Student: A tyrosine sits in a loop between the helical and strand portions of the site on this target, an annelid lipocalin/cytosolic fatty-acid binding domain-containing protein. How does our 85-residue minibinder fit around it?

The target is: FAKTLGVPWLVRKLASKSYPTLEITQNGDEFSSKLVSLMHTFDVKFTVGTEFEERQPNGVVMKIMPRWEGDKLVMDYRPKNPGEAKDQTMIREMVDDELVLTAIVDNIVSKRFFKRLE

The starting binder is: QKTTLKFERKFSTAELEEILAKLISIMFASGITYDEAKDLLEYVIFKAKNAKELDEALKKAEKLFKKYGAPEQFEEFKEVVEELQ

In silico complex, binder last:
Amino acid sequence: FAKTLGVPWLVRKLASKSYPTLEITQNGDEFSSKLVSLMHTFDVKFTVGTEFEERQPNGVVMKIMPRWEGDKLVMDYRPKNPGEAKDQTMIREMVDDELVLTAIVDNIVSKRFFKRLE
Amino acid sequence: QKTTLKFERKFSTAELEEILAKLISIMFASGITYDEAKDLLEYVIFKAKNAKELDEALKKAEKLFKKYGAPEQFEEFKEVVEELQ
């Protein structure tokens, strides 16, 4: 019973607010992805099959290899400098007109959902 | 051939409940009072409308965690706030 009173009320209030937006532009295998939130703007461009580098917010540089697995865009992350971070897999796929982003680290799977606006 | 799609992050009720529970647990374990926690959540989650206001709210949070001798818990709190961003 140490749960905070009012959590259901807060959840209802949170459900009604606007959340981060994601804009994805695709031209064949070329992608541009822009995520905008109050804390972050992540703007990245890449081509499937071509490894690129990205500095994470914690300062670690990751090498990222985007590849297709069927209709899924799979991105394999590994640290540029061995041991600075764990390897990670990020999977982007469309399910019923929603974007599902799956993250896999140490066999722990988490999903984020994005609803289509346009 | 160029296609642009726009999305908004969609949180389920279960996700929001989990995030709120983490934030509340971190604050109370650090000794932050109920009234202080409600005030801080209001500023960090609902009142901050831009990057500057969110940064000011997070600085307020950092000061409060330091008051209770819990600066490492502020970093944990901030990471959970980032789950909403």
């Amino acid at each position: 019973f140490a749960k905070t009173l009012g959590v259901p009320w807060l959840v209802r209030k949170l459900a009604s607010k606007s959340y981060p937006t994601l804009e994805i532009t695709q031209n064949g295998d070329e992608f541009s992805s822009k995520l905008v939130s109050l804390m972050h703007t992540f703007d990245v461009k890449f081509t499937v099959g071509t490894e690129f580098e990205e500095r994470q917010p914690n300062g670690v540089v990751m090498k990222i290899m985007p590849r297709w697995e069927g209709d899924k865009l799979v991105m394999d992350y590994r640290p540029k400098n061995p041991g600075e971070a764990k390897d990670q897999t990020m999977i982007r796929e469309m399910v019923d007109d929603e974007l599902v982003l799956t993250a896999i680290v140490d066999n722990i799977v988490s999903k984020r959902f994005f609803k289509r606006l346009e | 051939q160029k296609t642009t799609l726009k999305f908004e992050r969609k949180f389920s009720t279960a996700e929001l409940e989990e995030i709120l529970a983490k934030l509340i647990s971190i604050m109370f374990a650090s000794g932050i009072t109920y009234d202080e926690a409600k005030d801080l959540l209001e500023y960090v989650i609902f009142k901050a409308k831009n990057a500057k206001e969110l940064d000011e709210a997070l600085k307020k949070a950092e000061k409060l965690f330091k008051k209770y001798g819990a600066p490492e818990q502020f970093e944990e709190f901030k990471e959970v706030v980032e789950e909403l961003q």

Tutor: All structures and binding effects here are computed predictions, not laboratory measurements. Beside that tyrosine, Tyr19, the binder's first strand pairs with target backbone around Leu22 and Lys115. The binder's helices cover target Leu10, Val11 and Leu14, and the loop carrying Leu38 and Met39.

Student: What does Glu8Gln do in the first round?

Tutor: It is predicted to be tolerated, and the start remains the running best. This strand position loses its salt bridge to target Lys115 but keeps its hydrogen bonds to the Tyr19 and Lys115 backbone, so the negative charge seems dispensable.

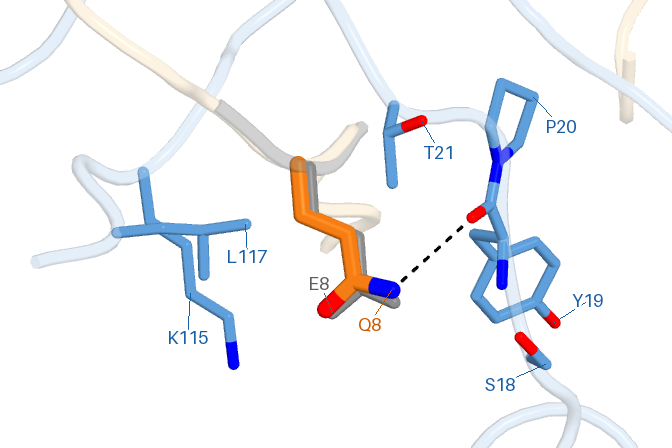
Glu8Gln is shown near target Tyr19 and Lys115, with the old side chain gray, the new one orange and target residues blue. In every panel, a dashed line is a polar contact in that particular model; the discussion ignores those that don't recur across predictions.

Student: And Ala51Gly/Glu82Asp?

Tutor: Predicted binding hardly changes, so neither is kept. Position 51, in the third helix, only grazes target Leu38 either way. In the fourth helix, the shorter Asp82 trades contact with target Met39 for a hydrogen bond to His40.

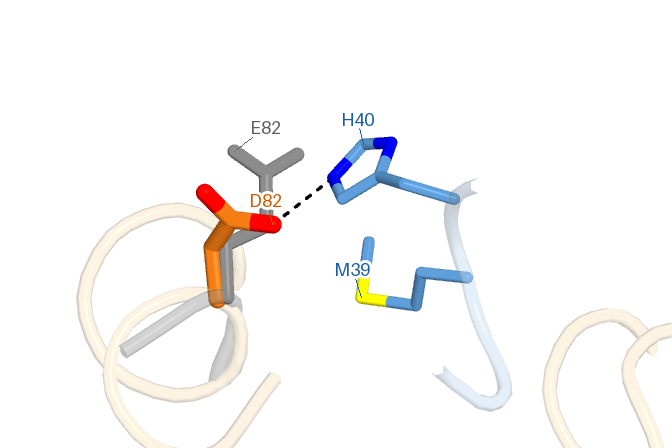
Glu82Asp is shown with target Met39 and His40.

Student: What about Leu5Lys/Phe46Val?

Tutor: The pair is predicted to be neutral and is not adopted. Binder Lys5 brings a like charge near target Arg116 but preserves backbone pairing with Ile24. In the second helix, the smaller Val46 still meets target Lys13 while losing Leu10 and Leu14. The contacts don't explain why this costs so little.

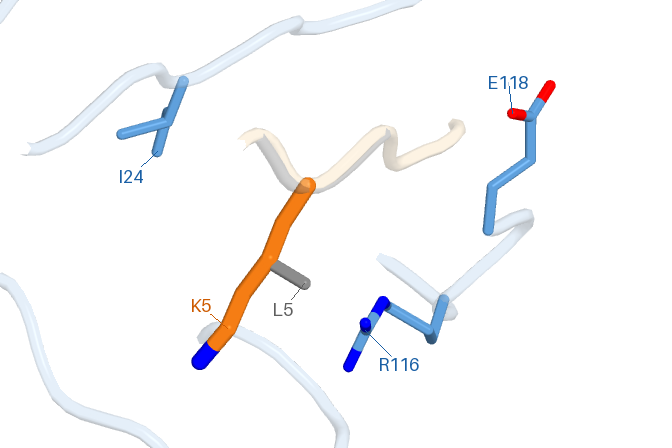
Leu5Lys appears beside target Ile24 and Arg116.

Student: How does Phe7Ser fare?

Tutor: It is predicted to be severely damaging, so Phe7 stays. Its ring extends from the binder strand against target Met94, Leu99 and Phe114, whereas the serine variant cannot be placed reliably. A small polar side chain probably leaves that hydrophobic patch unfilled.

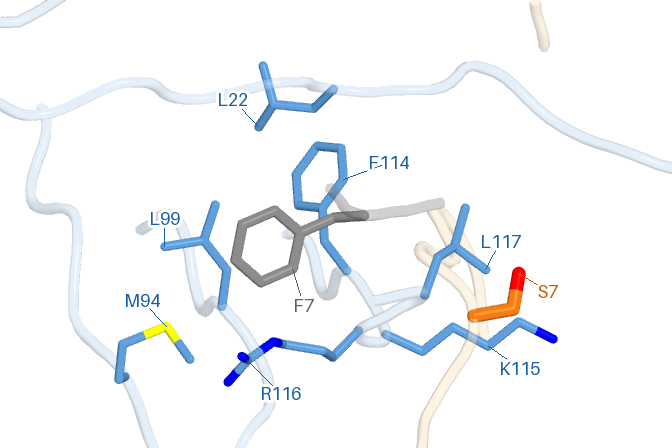
Phe7Ser is overlaid on the earlier pose, near target Met94, Leu99 and Phe114.

Student: What happens with Phe11Met?

Tutor: This substitution is predicted to impair binding and is dropped. Both side chains reach target Tyr19 from the loop after the binder strand, but flexible methionine may match that ring less well than another aromatic does. Elsewhere, binder Phe46 loses target Leu10, among other shifts.

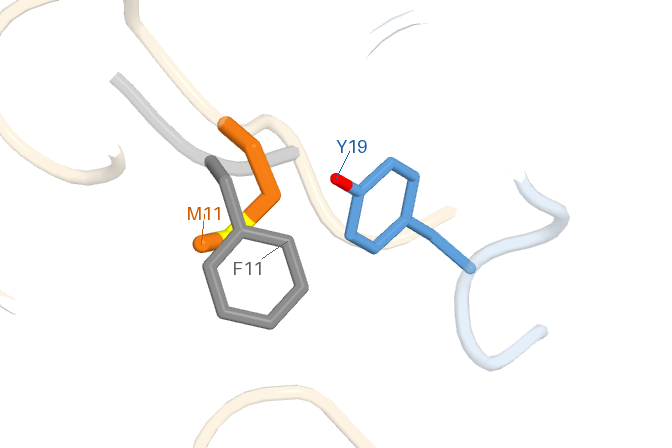
Phe11Met is shown against target Tyr19.

Student: And Phe7Tyr/Ile45Leu?

Tutor: Together they are predicted to improve binding, giving a new running best. Tyr7 preserves the ring's contacts and also reaches target Ile24. Leu45, in the second helix, stays against target Leu14 and adds a hydrogen bond from its backbone to Lys17. Either substitution could be responsible.

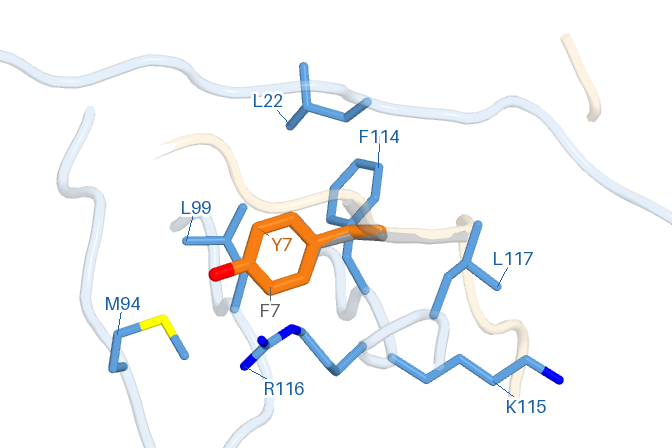
Phe7Tyr is shown among target Met94, Leu99 and Phe114.

Student: What does Lys10Val/Gln85Phe do?

Tutor: It is predicted to destabilize the complex and is discarded. In the binder loop, Val10 keeps backbone pairing with target Phe113 but loses the salt bridge to Glu98. Terminal Phe85 gives up a hydrogen bond to target Leu38, while its backbone gains one to Ser37. Either lost polar interaction may matter.

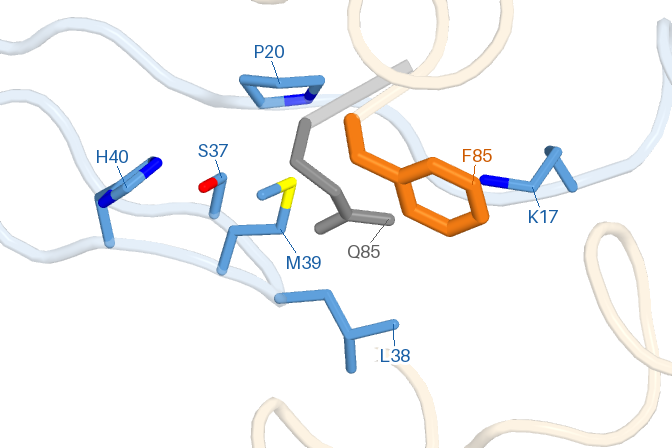
Gln85Phe appears with target Lys17, Ser37, Leu38 and Met39.

Student: How about Leu16Ile/Glu17Ala?

Tutor: These first-helix substitutions are predicted to impair binding, so the running best stands. Ile16 keeps target Leu14 and Ala15 and adds Val11, which Ala17 now scarcely reaches. Isoleucine's branching near the backbone may suit the helix poorly, or the longer glutamate may be missed.

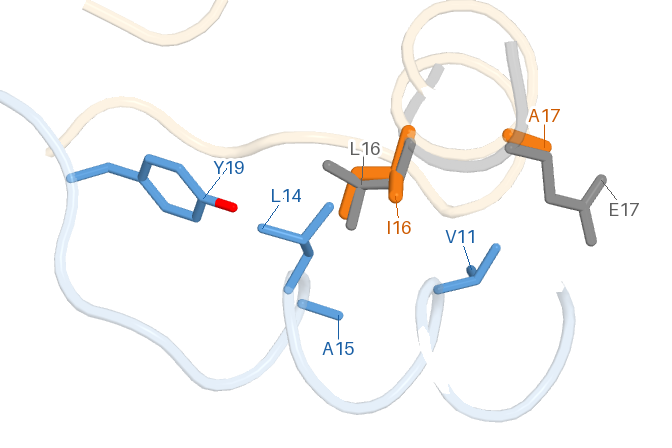
Leu16Ile/Glu17Ala is shown near target Val11, Leu14 and Ala15.

Student: And Gln1Ser/Tyr34Pro?

Tutor: This pair is predicted to be advantageous, and both carry forward. Binder position 1 stays at the fringe, near target Gln26. Pro34 retains contact with target Thr4 and adds Phe1. Proline often suits the beginning of a helix, as here, though its effect isn't isolated.

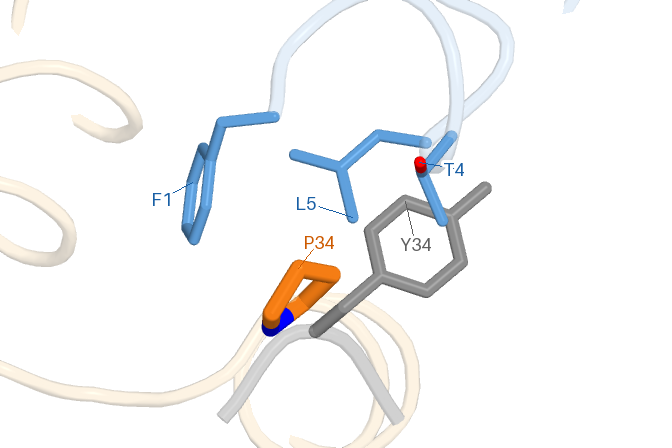
Tyr34Pro is shown beside target Phe1, Thr4 and Leu5.

Student: What comes of Tyr7Ser/Lys49Arg?

Tutor: It is predicted to destabilize the complex greatly and is rejected. No dependable arrangement emerges for this variant. Binder Lys49, in a loop, only skims target Leu38, whereas Tyr7 covers the hydrophobic patch. Since serine alone at position 7 is predicted to be so damaging, ring loss is the likelier cause.

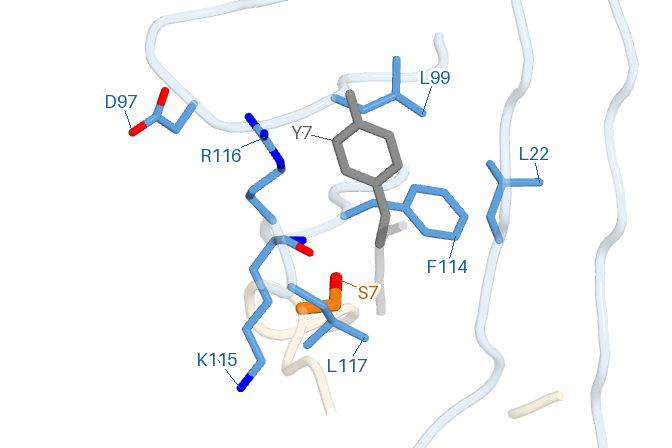
Tyr7Ser is overlaid on the earlier pose, near target Leu22, Leu99 and Phe114.

Student: What about Leu16Phe?

Tutor: It is predicted to stabilize the complex and joins the running best. Where leucine meets target Leu14 and Ala15, phenylalanine also reaches Val11 and Tyr19. Binder Leu20 shifts from target Val7 to Val11 and Leu14. The larger ring plausibly bridges the target helix and Tyr19, which isoleucine doesn't reach.

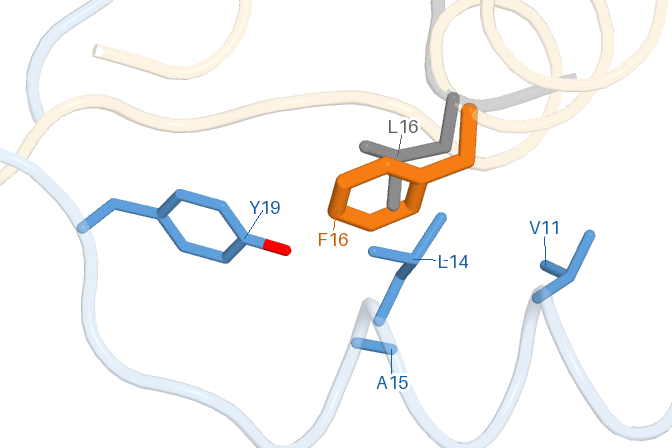
Leu16Phe appears among target Val11, Leu14, Ala15 and Tyr19.

Student: And Glu82Gln?

Tutor: Predicted binding is about the same, so Glu82 stays. Acid and amide both rest against target Met39, suggesting that this contact needs no charge.

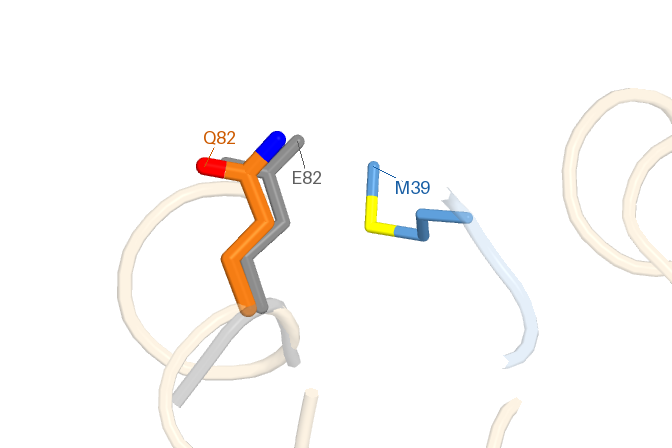
Glu82Gln is shown with target Met39.

Student: How does Glu8Arg/Leu41His do?

Tutor: It is predicted to impair binding sharply and is set aside. Arg8 keeps the hydrogen bonds but loses the salt bridge and side-chain contact with target Lys115. Glutamine loses that bridge harmlessly, so something more is likely involved. Arginine may repel Lys115, or polar His41, with little target contact, may disturb the binder's helical core.

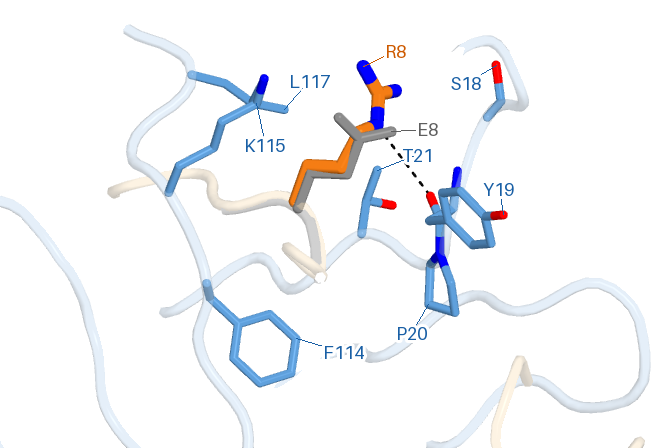
Glu8Arg is shown near target Tyr19, Lys115 and Leu117.

Student: What is the effect of Leu20Ile/Ala37Val?

Tutor: The pair is predicted to be damaging and isn't kept. Ile20, in the first helix, holds target Leu10, Val11 and Leu14 and adds Val7. In the second helix, Val37 loses alanine's contacts with target Phe1 and Leu5. That spot may be too tight for valine, although isoleucine could also be responsible.

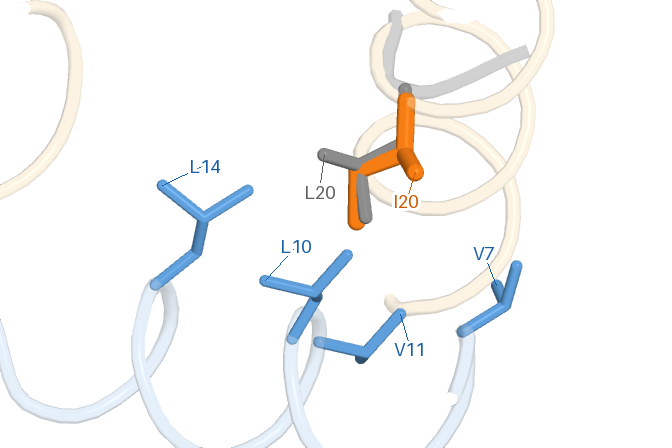
Leu20Ile appears with target Val7, Leu10, Val11 and Leu14.

Student: And Leu20Ile/Leu41Ala?

Tutor: This is predicted to destabilize the complex, leaving the running best unchanged. Ile20 again adds target Val7, while Ala41 loses leucine's faint contact with target Leu5 and Leu10. Nearby, binder Phe46 gains target Trp9 and loses Leu14. Isoleucine is a suspect in both rounds, but a cavity left at position 41 could also explain this one.

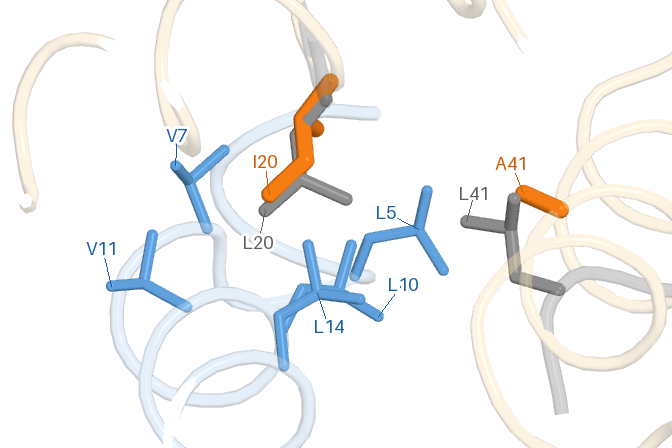
Leu20Ile/Leu41Ala is shown near target Leu5, Val7, Leu10 and Leu14.

Student: What about Thr3His/Thr4Asn?

Tutor: The pair is predicted to be tolerated, without being carried forward. On the binder strand, His3 keeps backbone pairing with target Gln26, and Asn4 hydrogen-bonds to target Glu23 as well as Thr25. Binder Lys6 loses its salt bridge to Glu23, perhaps offsetting that gain.

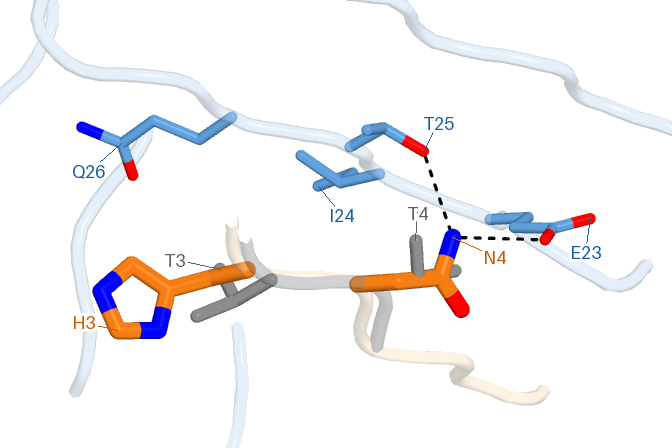
Thr3His/Thr4Asn is shown along target Glu23, Thr25 and Gln26.

Student: And Glu42Lys?

Tutor: It is predicted to leave binding essentially unchanged, so Glu42 stays. Reversing this second-helix charge removes the salt bridge to target Lys13, and lysine finds no lasting partner on the target. That bridge apparently contributes little.

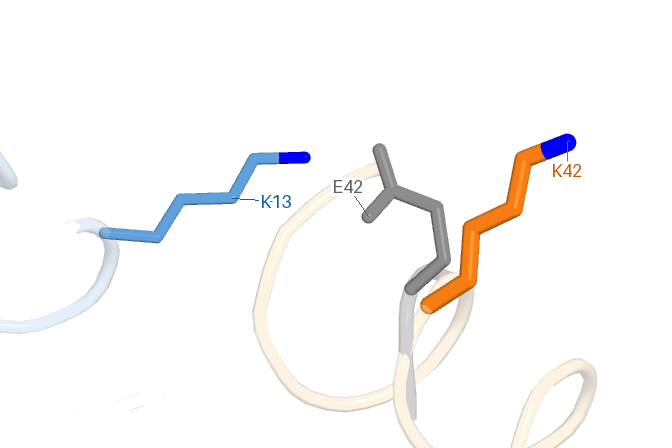
Glu42Lys is shown with target Lys13.

Student: Which design is best overall?

Tutor: The one carrying Gln1Ser/Phe7Tyr/Leu16Phe/Tyr34Pro/Ile45Leu, which is predicted to bind far better than the start, with a confidently modelled interface.

Its sequence is: SKTTLKYERKFSTAEFEEILAKLISIMFASGITPDEAKDLLEYVLFKAKNAKELDEALKKAEKLFKKYGAPEQFEEFKEVVEELQ

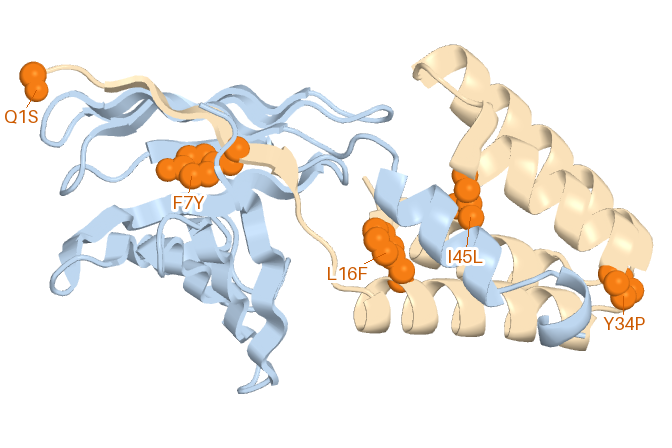
The final complex shows the target in pale blue and the binder in pale orange, with side chains that differ from the start as orange spheres.

Student: So what does this target want from a binder?

Tutor: The predictions favor a strand paired with the target backbone, with an aromatic ring at binder position 7 against target Met94, Leu99 and Phe114. They also favor phenylalanine at binder positions 11 and 16, both meeting target Tyr19. Against the target's helical region, the preferred binder has Leu20, Pro34, a small Ala37 and Leu45, with Leu41 close by, though that evidence comes from paired substitutions. The same caution applies to keeping binder Lys10 by target Glu98 and binder Gln85 by target Leu38.

The negative charges at binder positions 8, 42 and 82 each look dispensable. The predictions argue most strongly against serine at position 7 and the combination Glu8Arg/Leu41His, and also against methionine at 11 and the pairs that put isoleucine at 16 or 20.